# Reading an antibody interface with a bacterial DUF3124 protein

The target is a bacterial DUF3124 domain-containing protein, or possibly one domain of it: MFVFTIFLCITSDYAFSEVSLRKEQTVYVPAYPHVFMGPRGTVFDLTITLIVRNTDLKKPITVTSVEYYDTGGKLAKKFLASPLKLNPMASTHILITEKDSSGGIGANFIVRWKAETEVNAPIIESVMIGGRSGQGISFIGVGQEIKE

The starting binder is an antibody Fv: VH: DVQLQESGPSLVKPSQTLSLTCSVTGDSVDKFAWSWIRKFPGNRLEYMGYVFDEENIHYNPSLKSRISITRDTSKNQYYLDLNSVTTEDTATYYCANRYSGYWGQGTLVTVSA VL: DIVLTQSPATLSVTPGNSVSLSCRASQSIDFNLHWYQQKSHESPRLLIKYAQLRLSGIPSRFRGRGRGTRFRLSINSVETEDFGMYFCQQRKNDLITFGGGTKLEIK

The two are predicted to dock like this:
């Protein structure tokens, strides 16, 4: 009797489909102001866009802090002067350009947000983009919820 | 555009405290780590230390017993206090952000009797 | 403590010629080396971050190279505005240090 081995789609779909309801989170987001490229490991500069997206269709969230840490874990910058309200489906971004020399390959953001009731957790990620001499790199740093 | 401006005395007597102010414009002082750097006669640069806030301060160990770097967010300023100065502390003093991307104009401080 | 040794102390050059400035670290700092220029009566200006990344607005005749303990700043076809002091700086740890500097002067 044959048993079908159709496990291929199960593992991937389960990993992608989890949706968290939260009142608040602290989220760690990797940041790469540069990476190493080529056989000699030369430095390649990247622009970073941190994006916070309120995925809730009905309820606002408040982003309470966005902090940027260097490779050594030292606080390099605070971006918000005051809490920022994101209406349903709204988003906000923070740009790190080549002018910023405070981070390194191990840099990161810590993003904190809250809501008055449980909401769909926002999507919080960084986008790194760089281009040079007809070559382009782009990738995403996925936010990870952490416990304080 | 962030701009930095040093102010304070140009002459300080030995054994006194050297006190300098950095005025910051174009951004809030509480958003960054801010440093003091000095250049001695002979062009040697020394990183003196930085302050972000009360929990994030670092001083050059060679100055640790004599240095204090503080800030006042309401005035958008940060400060250097260097105690018990000697003629060896004669230098041009710069304020700068911790990562030395923005620098003030520099102020020469002479320590002499 | 990470010591940065710059050489030569003084470099005399005729405008139009090219030069190379050296910075050596007492221990590996990977790419955590930065180059500053200070002209007479001016504040230091950051030229190159992370050994190799030229900042926006810095002329392409400036080129940084190196990794680990050995670093160089090259200036192709030196121009009269390039004369002044050049410092390397390391930021691998909380104690930021500078090299002793190289004076670039007209021959």
């Amino acid at each position: 009797m044959f048993v079908f081995t159709i496990f291929l789609c199960i593992t991937s779909d389960y990993a992608f489909s989890e949706v968290s309801l939260r009142k608040e989170q602290t989220v760690y987001v990797p940041a790469y102001p540069h990476v190493f490229m080529g056989p000699r490991g030369t430095v390649f500069d990247l622009t970073i866009t941190l994006i916070v997206r309120n995925t809730d269709l009905k309820k606002p969230i408040t982003v309470t802090s966005v902090e940027y840490y260097d490779t050594g874990g030292k606080l390099a910058k605070k971006f918000l002067a005051s809490p920022l309200k994101l209406n349903p489906m709204a988003s906000t971004h923070i740009l790190i350009t080549e002018k910023d020399s405070s981070g390194g390959i191990g840099a990161n953001f810590i993003v904190r947000w809250k809501a008055e009731t449980e909401v769909n957790a926002p999507i919080i990620e960084s986008v790194m983009i760089g281009g040079r001499s007809g070559q382009g790199i782009s990738f995403i740093g996925v936010g990870q919820e952490i416990k304080e | 555009d962030v701009q930095l401006q040093e102010s304070g005395p140009s002459l300080v007597k030995p054994s006194q405290t050297l006190s300098l102010t950095c005025s910051v414009t174009g951004d809030s002082v509480d958003k960054f780590a801010w440093s003091w750097i000095r250049k001695f006669p002979g062009n040697r640069l020394e990183y003196m230390g930085y302050v972000f806030d009360e929990e994030n301060i670092h001083y050059n160990p060679s100055l640790k017993s004599r240095i204090s770097i503080t800030r006042d967010t309401s005035k958008n300023q940060y400060y250097l206090d260097l105690n018990s100065v000697t003629t060896e502390d004669t230098a041009t003093y710069y304020c700068a952000n911790r990562y030395s991307g923005y620098w003030g104009q520099g102020t020469l401080v002479t320590v002499s009797a | 403590d990470i010591v940065l040794t710059q050489s030569p102390a003084t470099l005399s050059v005729t405008p139009g010629n090219s030069v190379s400035l050296s910075c050596r670290a007492s221990q590996s700092i990977d790419f955590n080396l930065h180059w500053y220029q200070q002209k007479s009566h001016e504040s230091p200006r950051l030229l190159i971050k992370y050994a190799q990344l030229r900042l926006s607005g810095i002329p392409s005749r400036f080129r940084g190279r190196g990794r680990g303990t050995r670093f160089r700043l090259s200036i192709n076809s030196v121009e009269t505005e390039d004369f002044g002091m050049y410092f390397c700086q390391q930021r691998k740890n909380d104690l930021i240090t500078f090299g002793g500097g190289t004076k670039l002067e007209i021959k």

Numbering runs sequentially along each chain. The antibody's heavy chain meets the target around Asp70 and the stretch from Lys74 to Ala81. Its light chain lies mainly against His34, Phe36, Val43, Asp45 and residues 98 to 103. All the structures and binding effects described here come from a prediction model, and none from the laboratory. Each candidate is built on the working design, the best so far, and compared with it.

## The salt bridges

What would you predict light-chain Lys49→Gln does to target engagement? Probably much weaker engagement. This framework lysine pairs with target Asp45 and hydrogen-bonds to the backbone of Glu98 and Asp100. Glutamine is uncharged and shorter, which may explain the loss, though the model cannot place this candidate reliably.

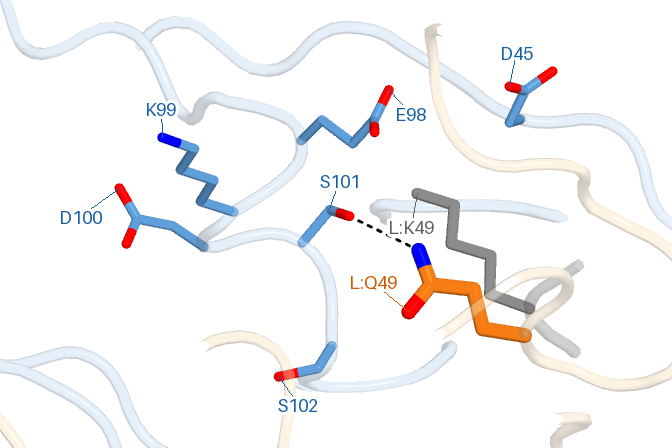
Light-chain Lys49→Gln near target Asp45, Glu98 and Asp100, with the old side chain gray, the new one orange and target residues blue. Throughout, dashed lines are the polar contacts of just the one model drawn; a bond that most other predictions lack is treated as absent in the text.

Does heavy-chain Asp53→Glu + light-chain Ser56→Arg favour binding or disfavour it? The prediction strongly disfavours it. Asp53 forms a salt bridge with target Lys78, while Ser56 only grazes Glu98. Both swaps lengthen a side chain, but with no trustworthy structure we cannot blame either.

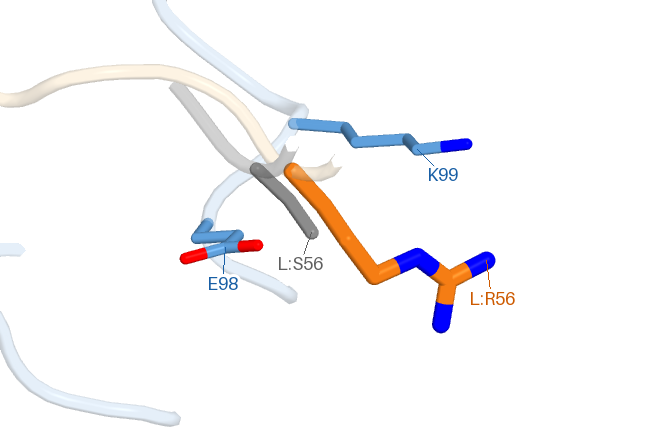
Light-chain Ser56→Arg beside target Glu98 and Lys99.

Does heavy-chain Arg98→Lys reduce binding? Yes, predicted binding falls sharply. This CDR-H3 arginine pairs with target Asp70 and rests against Lys74. The new arrangement is uncertain, but lysine keeps the charge, so arginine's reach and flat, hydrogen-bonding tip probably matter.

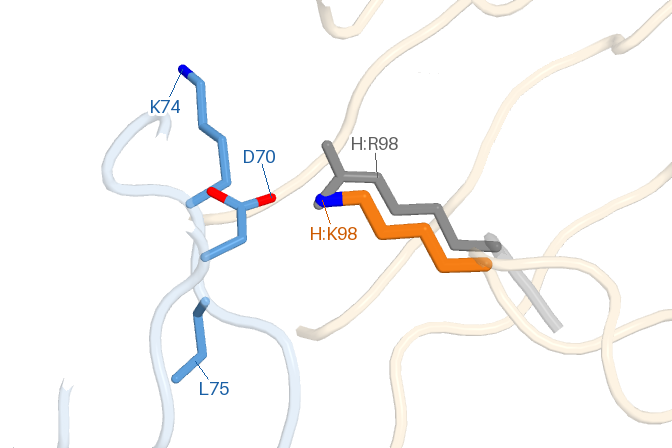
Heavy-chain Arg98→Lys with target Asp70, Lys74 and Leu75.

What follows for engagement from heavy-chain Arg98→Lys + light-chain Asp94→Glu? Probably weaker engagement. Asp94 makes a salt bridge to target Lys74, so two neighbouring ion pairs are altered together. The drop is smaller than with Arg98→Lys alone, but another unreliable structure cannot tell us why. The starting antibody remains the working design.

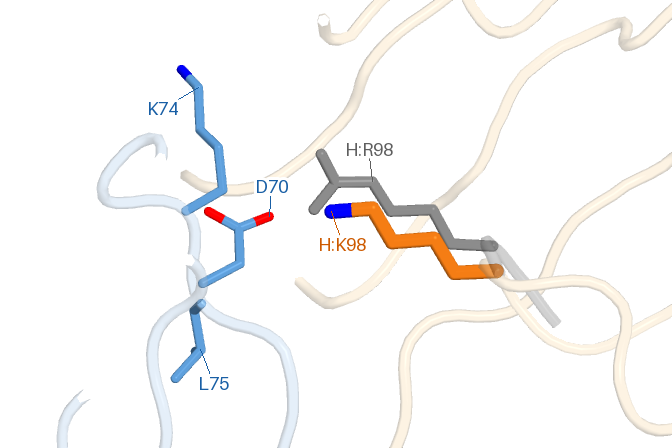
Heavy-chain Arg98→Lys amid target Asp70, Lys74 and Leu75.

## CDR-H1, CDR-H3 and CDR-L1

Is binding favoured by heavy-chain Lys31→Leu + Gly101→Tyr? The model favours it, and both swaps enter the working design. Leu31 keeps the backbone hydrogen bond to target Lys78 and the contact with Ala81, and now also leans on Lys78. Gly101 had no stable contact, whereas Tyr101 meets target Lys99, as does heavy-chain Tyr102. Nonpolar surface against the lysines' hydrocarbon stems plausibly helps, though the credit cannot be divided. Meanwhile, light-chain Lys49 loses its backbone hydrogen bonds to the target.

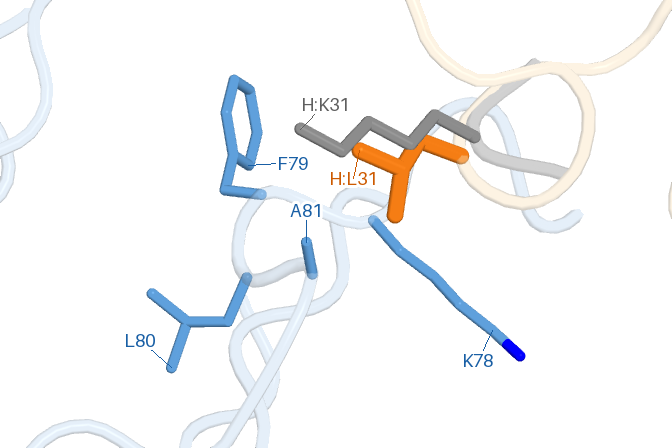
Heavy-chain Lys31→Leu alongside target Lys78 to Ala81.

Does light-chain Phe31→Tyr reduce binding? No, it increases predicted binding, and is carried forward. Phenylalanine touches target Phe36 and Val43. Tyrosine stays against Phe36 and gains a hydrogen bond to His34, while light-chain Arg67 now reaches Phe36 and the Gly41 backbone. The added hydroxyl seems to suit a patch that is both aromatic and polar.

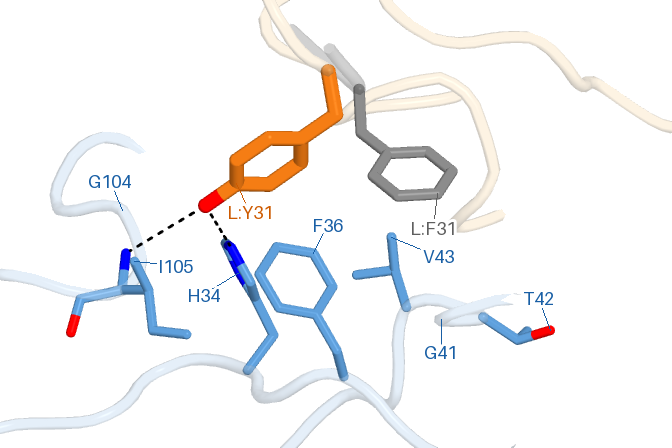
Light-chain Phe31→Tyr among target His34, Phe36 and Val43.

## The heavy chain along Asp70 to Lys78

How should heavy-chain Phe52→Met + Tyr99→Val affect engagement? Probably little change, so the working design stands. Phe52 lies along target Leu75 through Lys78, and methionine covers all of that except Lys77. Valine keeps Tyr99's contact with Ser102 but gives up Ala76 and the hydrogen bond to Asp70. New light-chain contacts with Glu98 and Ser101 may compensate.

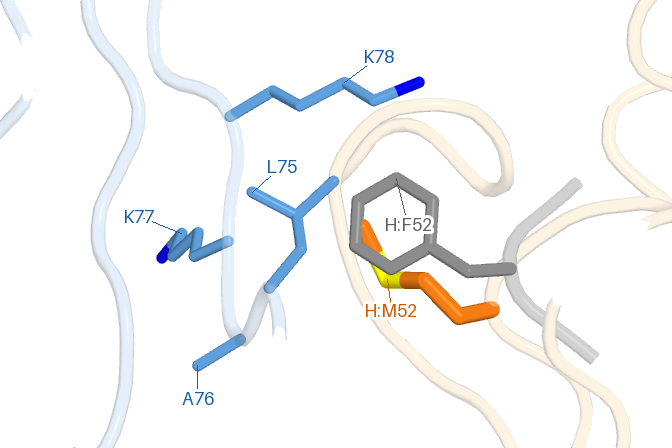
Heavy-chain Phe52→Met against target Leu75 to Lys78.

Does heavy-chain Phe32→Tyr + Phe52→Tyr favour binding or disfavour it? The prediction disfavours it, and neither swap is kept. Tyr32 gains a hydrogen bond to target Lys77 but leaves Ala76, and Tyr52 loses Ala76 and Lys77. Heavy-chain Asp27 also loses a salt bridge to Lys77. The hydroxyls may spoil the close fit along this strand.

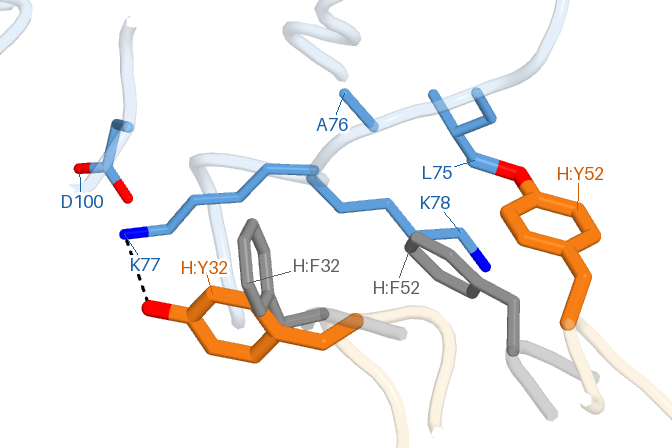
Heavy-chain Phe32→Tyr + Phe52→Tyr beside target Leu75 to Lys78.

Does heavy-chain Phe32→Ile + Arg98→Ile reduce binding? Yes, the model expects a reduction. Ile32 retains target Lys77 but not Ala76. Ile98 makes no lasting contact, forfeiting the Asp70 salt bridge and a hydrogen bond to the Leu75 backbone, and heavy-chain Tyr99 lets go of Asp70 too. Given the lysine result, losing the arginine is the likelier cause.

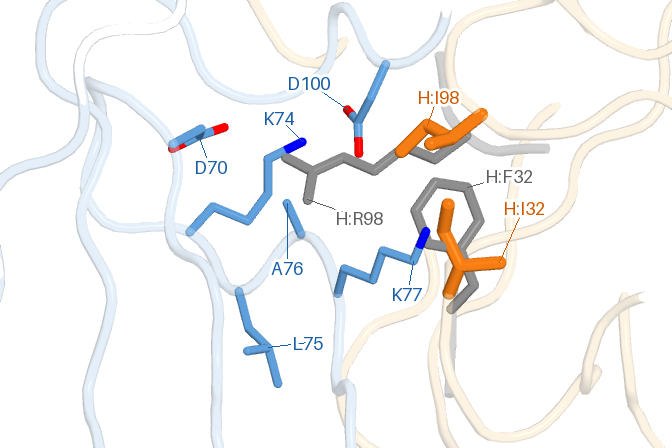
Heavy-chain Phe32→Ile + Arg98→Ile near target Asp70, Leu75, Ala76 and Lys77.

## Around the light-chain loops

What do you expect of light-chain Asp94→Glu on its own? Probably much the same engagement, and it is not adopted. Glutamate still touches target Lys74, but the salt bridge goes, while heavy-chain Tyr101 gains a hydrogen bond to Glu98. This ion pair appears negotiable.

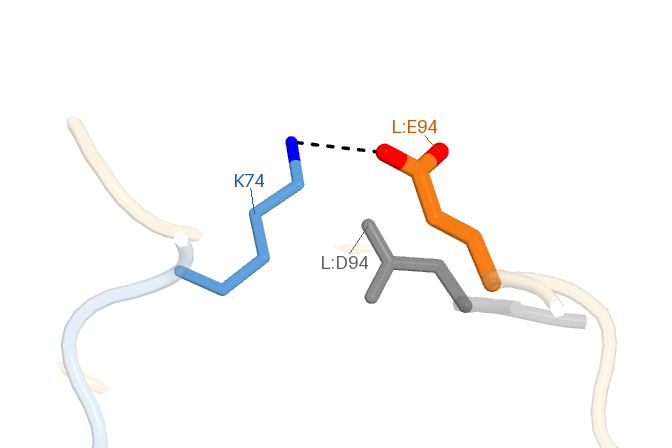
Light-chain Asp94→Glu next to target Lys74.

Does light-chain Lys49→Ala + Tyr50→Val favour binding? The model strongly disfavours it. Lys49 by now only brushes the target, and alanine touches Ser102. Tyr50 lies against His34 and Gly104 and hydrogen-bonds to the Gly104 backbone; valine reaches His34 and Ile105 but loses Gly104. Light-chain Tyr31 also loses its bond to His34. Shrinking two neighbours may undermine this patch, though either swap could dominate.

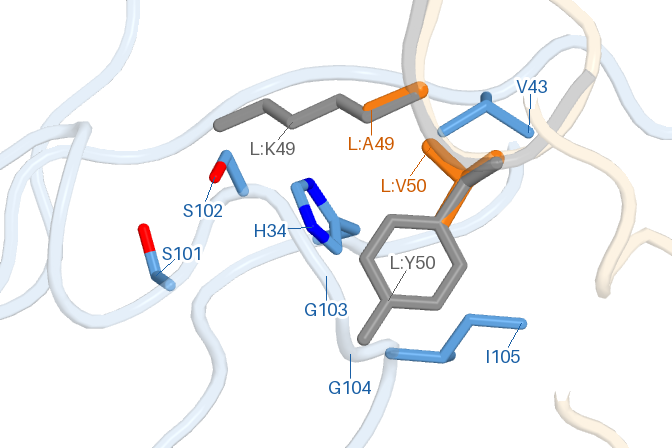
Light-chain Lys49→Ala + Tyr50→Val near target His34 and Ser101 to Ile105.

Does light-chain Tyr31→Leu + Ser56→Arg reduce binding? Yes, steeply, by prediction. Leucine contacts target Phe36 and Val43 but abandons His34. Arg56 keeps a backbone hydrogen bond to Glu98, loses serine's side-chain bond and forms no salt bridge in exchange. Both swaps remove a hydroxyl, and both losses may count.

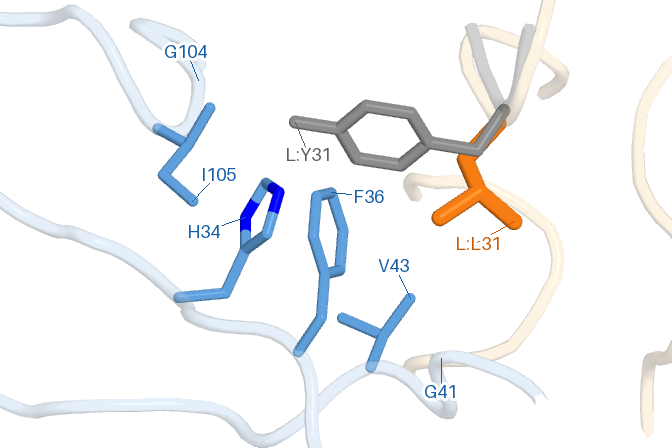
Light-chain Tyr31→Leu with target His34, Phe36 and Val43.

What might heavy-chain Tyr99→His + light-chain Tyr50→Phe do to engagement? Probably no real change, leaving the working design as it is. Histidine trades the hydrogen bond to target Asp70 for one to the Lys99 backbone, and lies along Asp100 to Ser102. Phe50 loses Gly104 but stays on His34 and adds Ser101. This suggests that the ring at position 50 matters more than its hydroxyl.

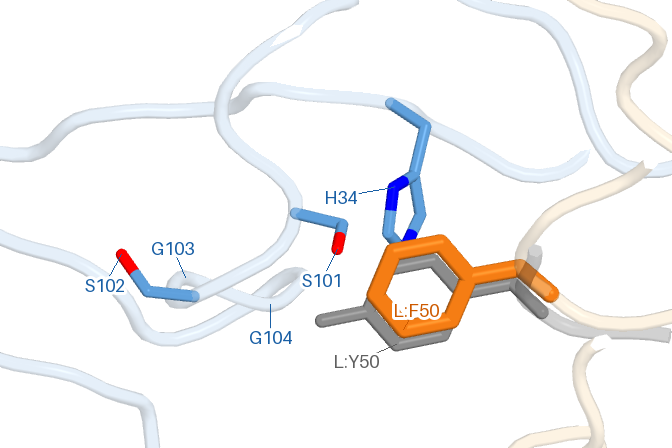
Light-chain Tyr50→Phe beside target His34 and Ser101 to Gly104.

## CDR-H1 and CDR-H2

Does heavy-chain Phe32→Asn + Asn56→Phe favour binding or disfavour it? The prediction favours it, and both swaps are kept. Asn32 holds on to target Lys77 while releasing Ala76, and heavy-chain Asp27 loses its salt bridge. Asn56 had no persistent contact, but Phe56 settles against Tyr69, Lys74 and Leu75. That new, largely nonpolar contact is the plausible gain, although neither swap is tested alone.

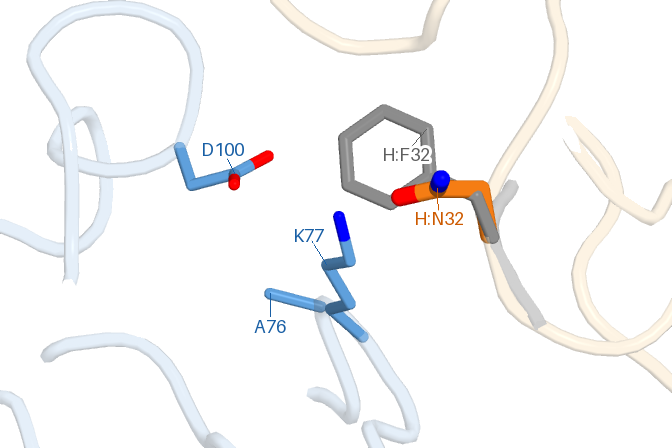
Heavy-chain Phe32→Asn near target Ala76, Lys77 and Asp100.

## What this target wants

That candidate is the best overall, with a confidently modelled interface and far better predicted binding than the start. It carries heavy-chain Lys31→Leu + Phe32→Asn + Asn56→Phe + Gly101→Tyr and light-chain Phe31→Tyr.

Its sequence is: VH: DVQLQESGPSLVKPSQTLSLTCSVTGDSVDLNAWSWIRKFPGNRLEYMGYVFDEEFIHYNPSLKSRISITRDTSKNQYYLDLNSVTTEDTATYYCANRYSYYWGQGTLVTVSA VL: DIVLTQSPATLSVTPGNSVSLSCRASQSIDYNLHWYQQKSHESPRLLIKYAQLRLSGIPSRFRGRGRGTRFRLSINSVETEDFGMYFCQQRKNDLITFGGGTKLEIK

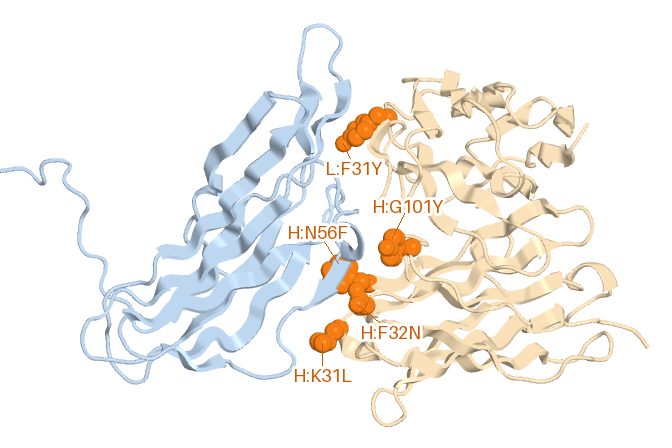
The final complex, with the target pale blue, the binder pale orange and side chains that differ from the start as orange spheres.

On the heavy chain, the predictions favour arginine at 98 facing target Asp70, and a nonpolar side chain at 52 along Leu75 to Lys78. They also favour added hydrophobic surface: Leu31 by target Lys78, Phe56 by Tyr69 and Leu75, and Tyr101 by Lys99, each introduced with a partner swap. On the light chain, they favour Tyr31 bonded to target His34, an aromatic ring at 50 and the original Lys49. Heavy-chain 99 and light-chain 94 look more tolerant.

The predictions argue against replacing heavy-chain Arg98, even with lysine, against tyrosines at heavy-chain 32 and 52 together, and against shrinking light-chain 49 and 50 together. Light-chain Arg56 is also suspect, since both paired swaps containing it fare badly in the model.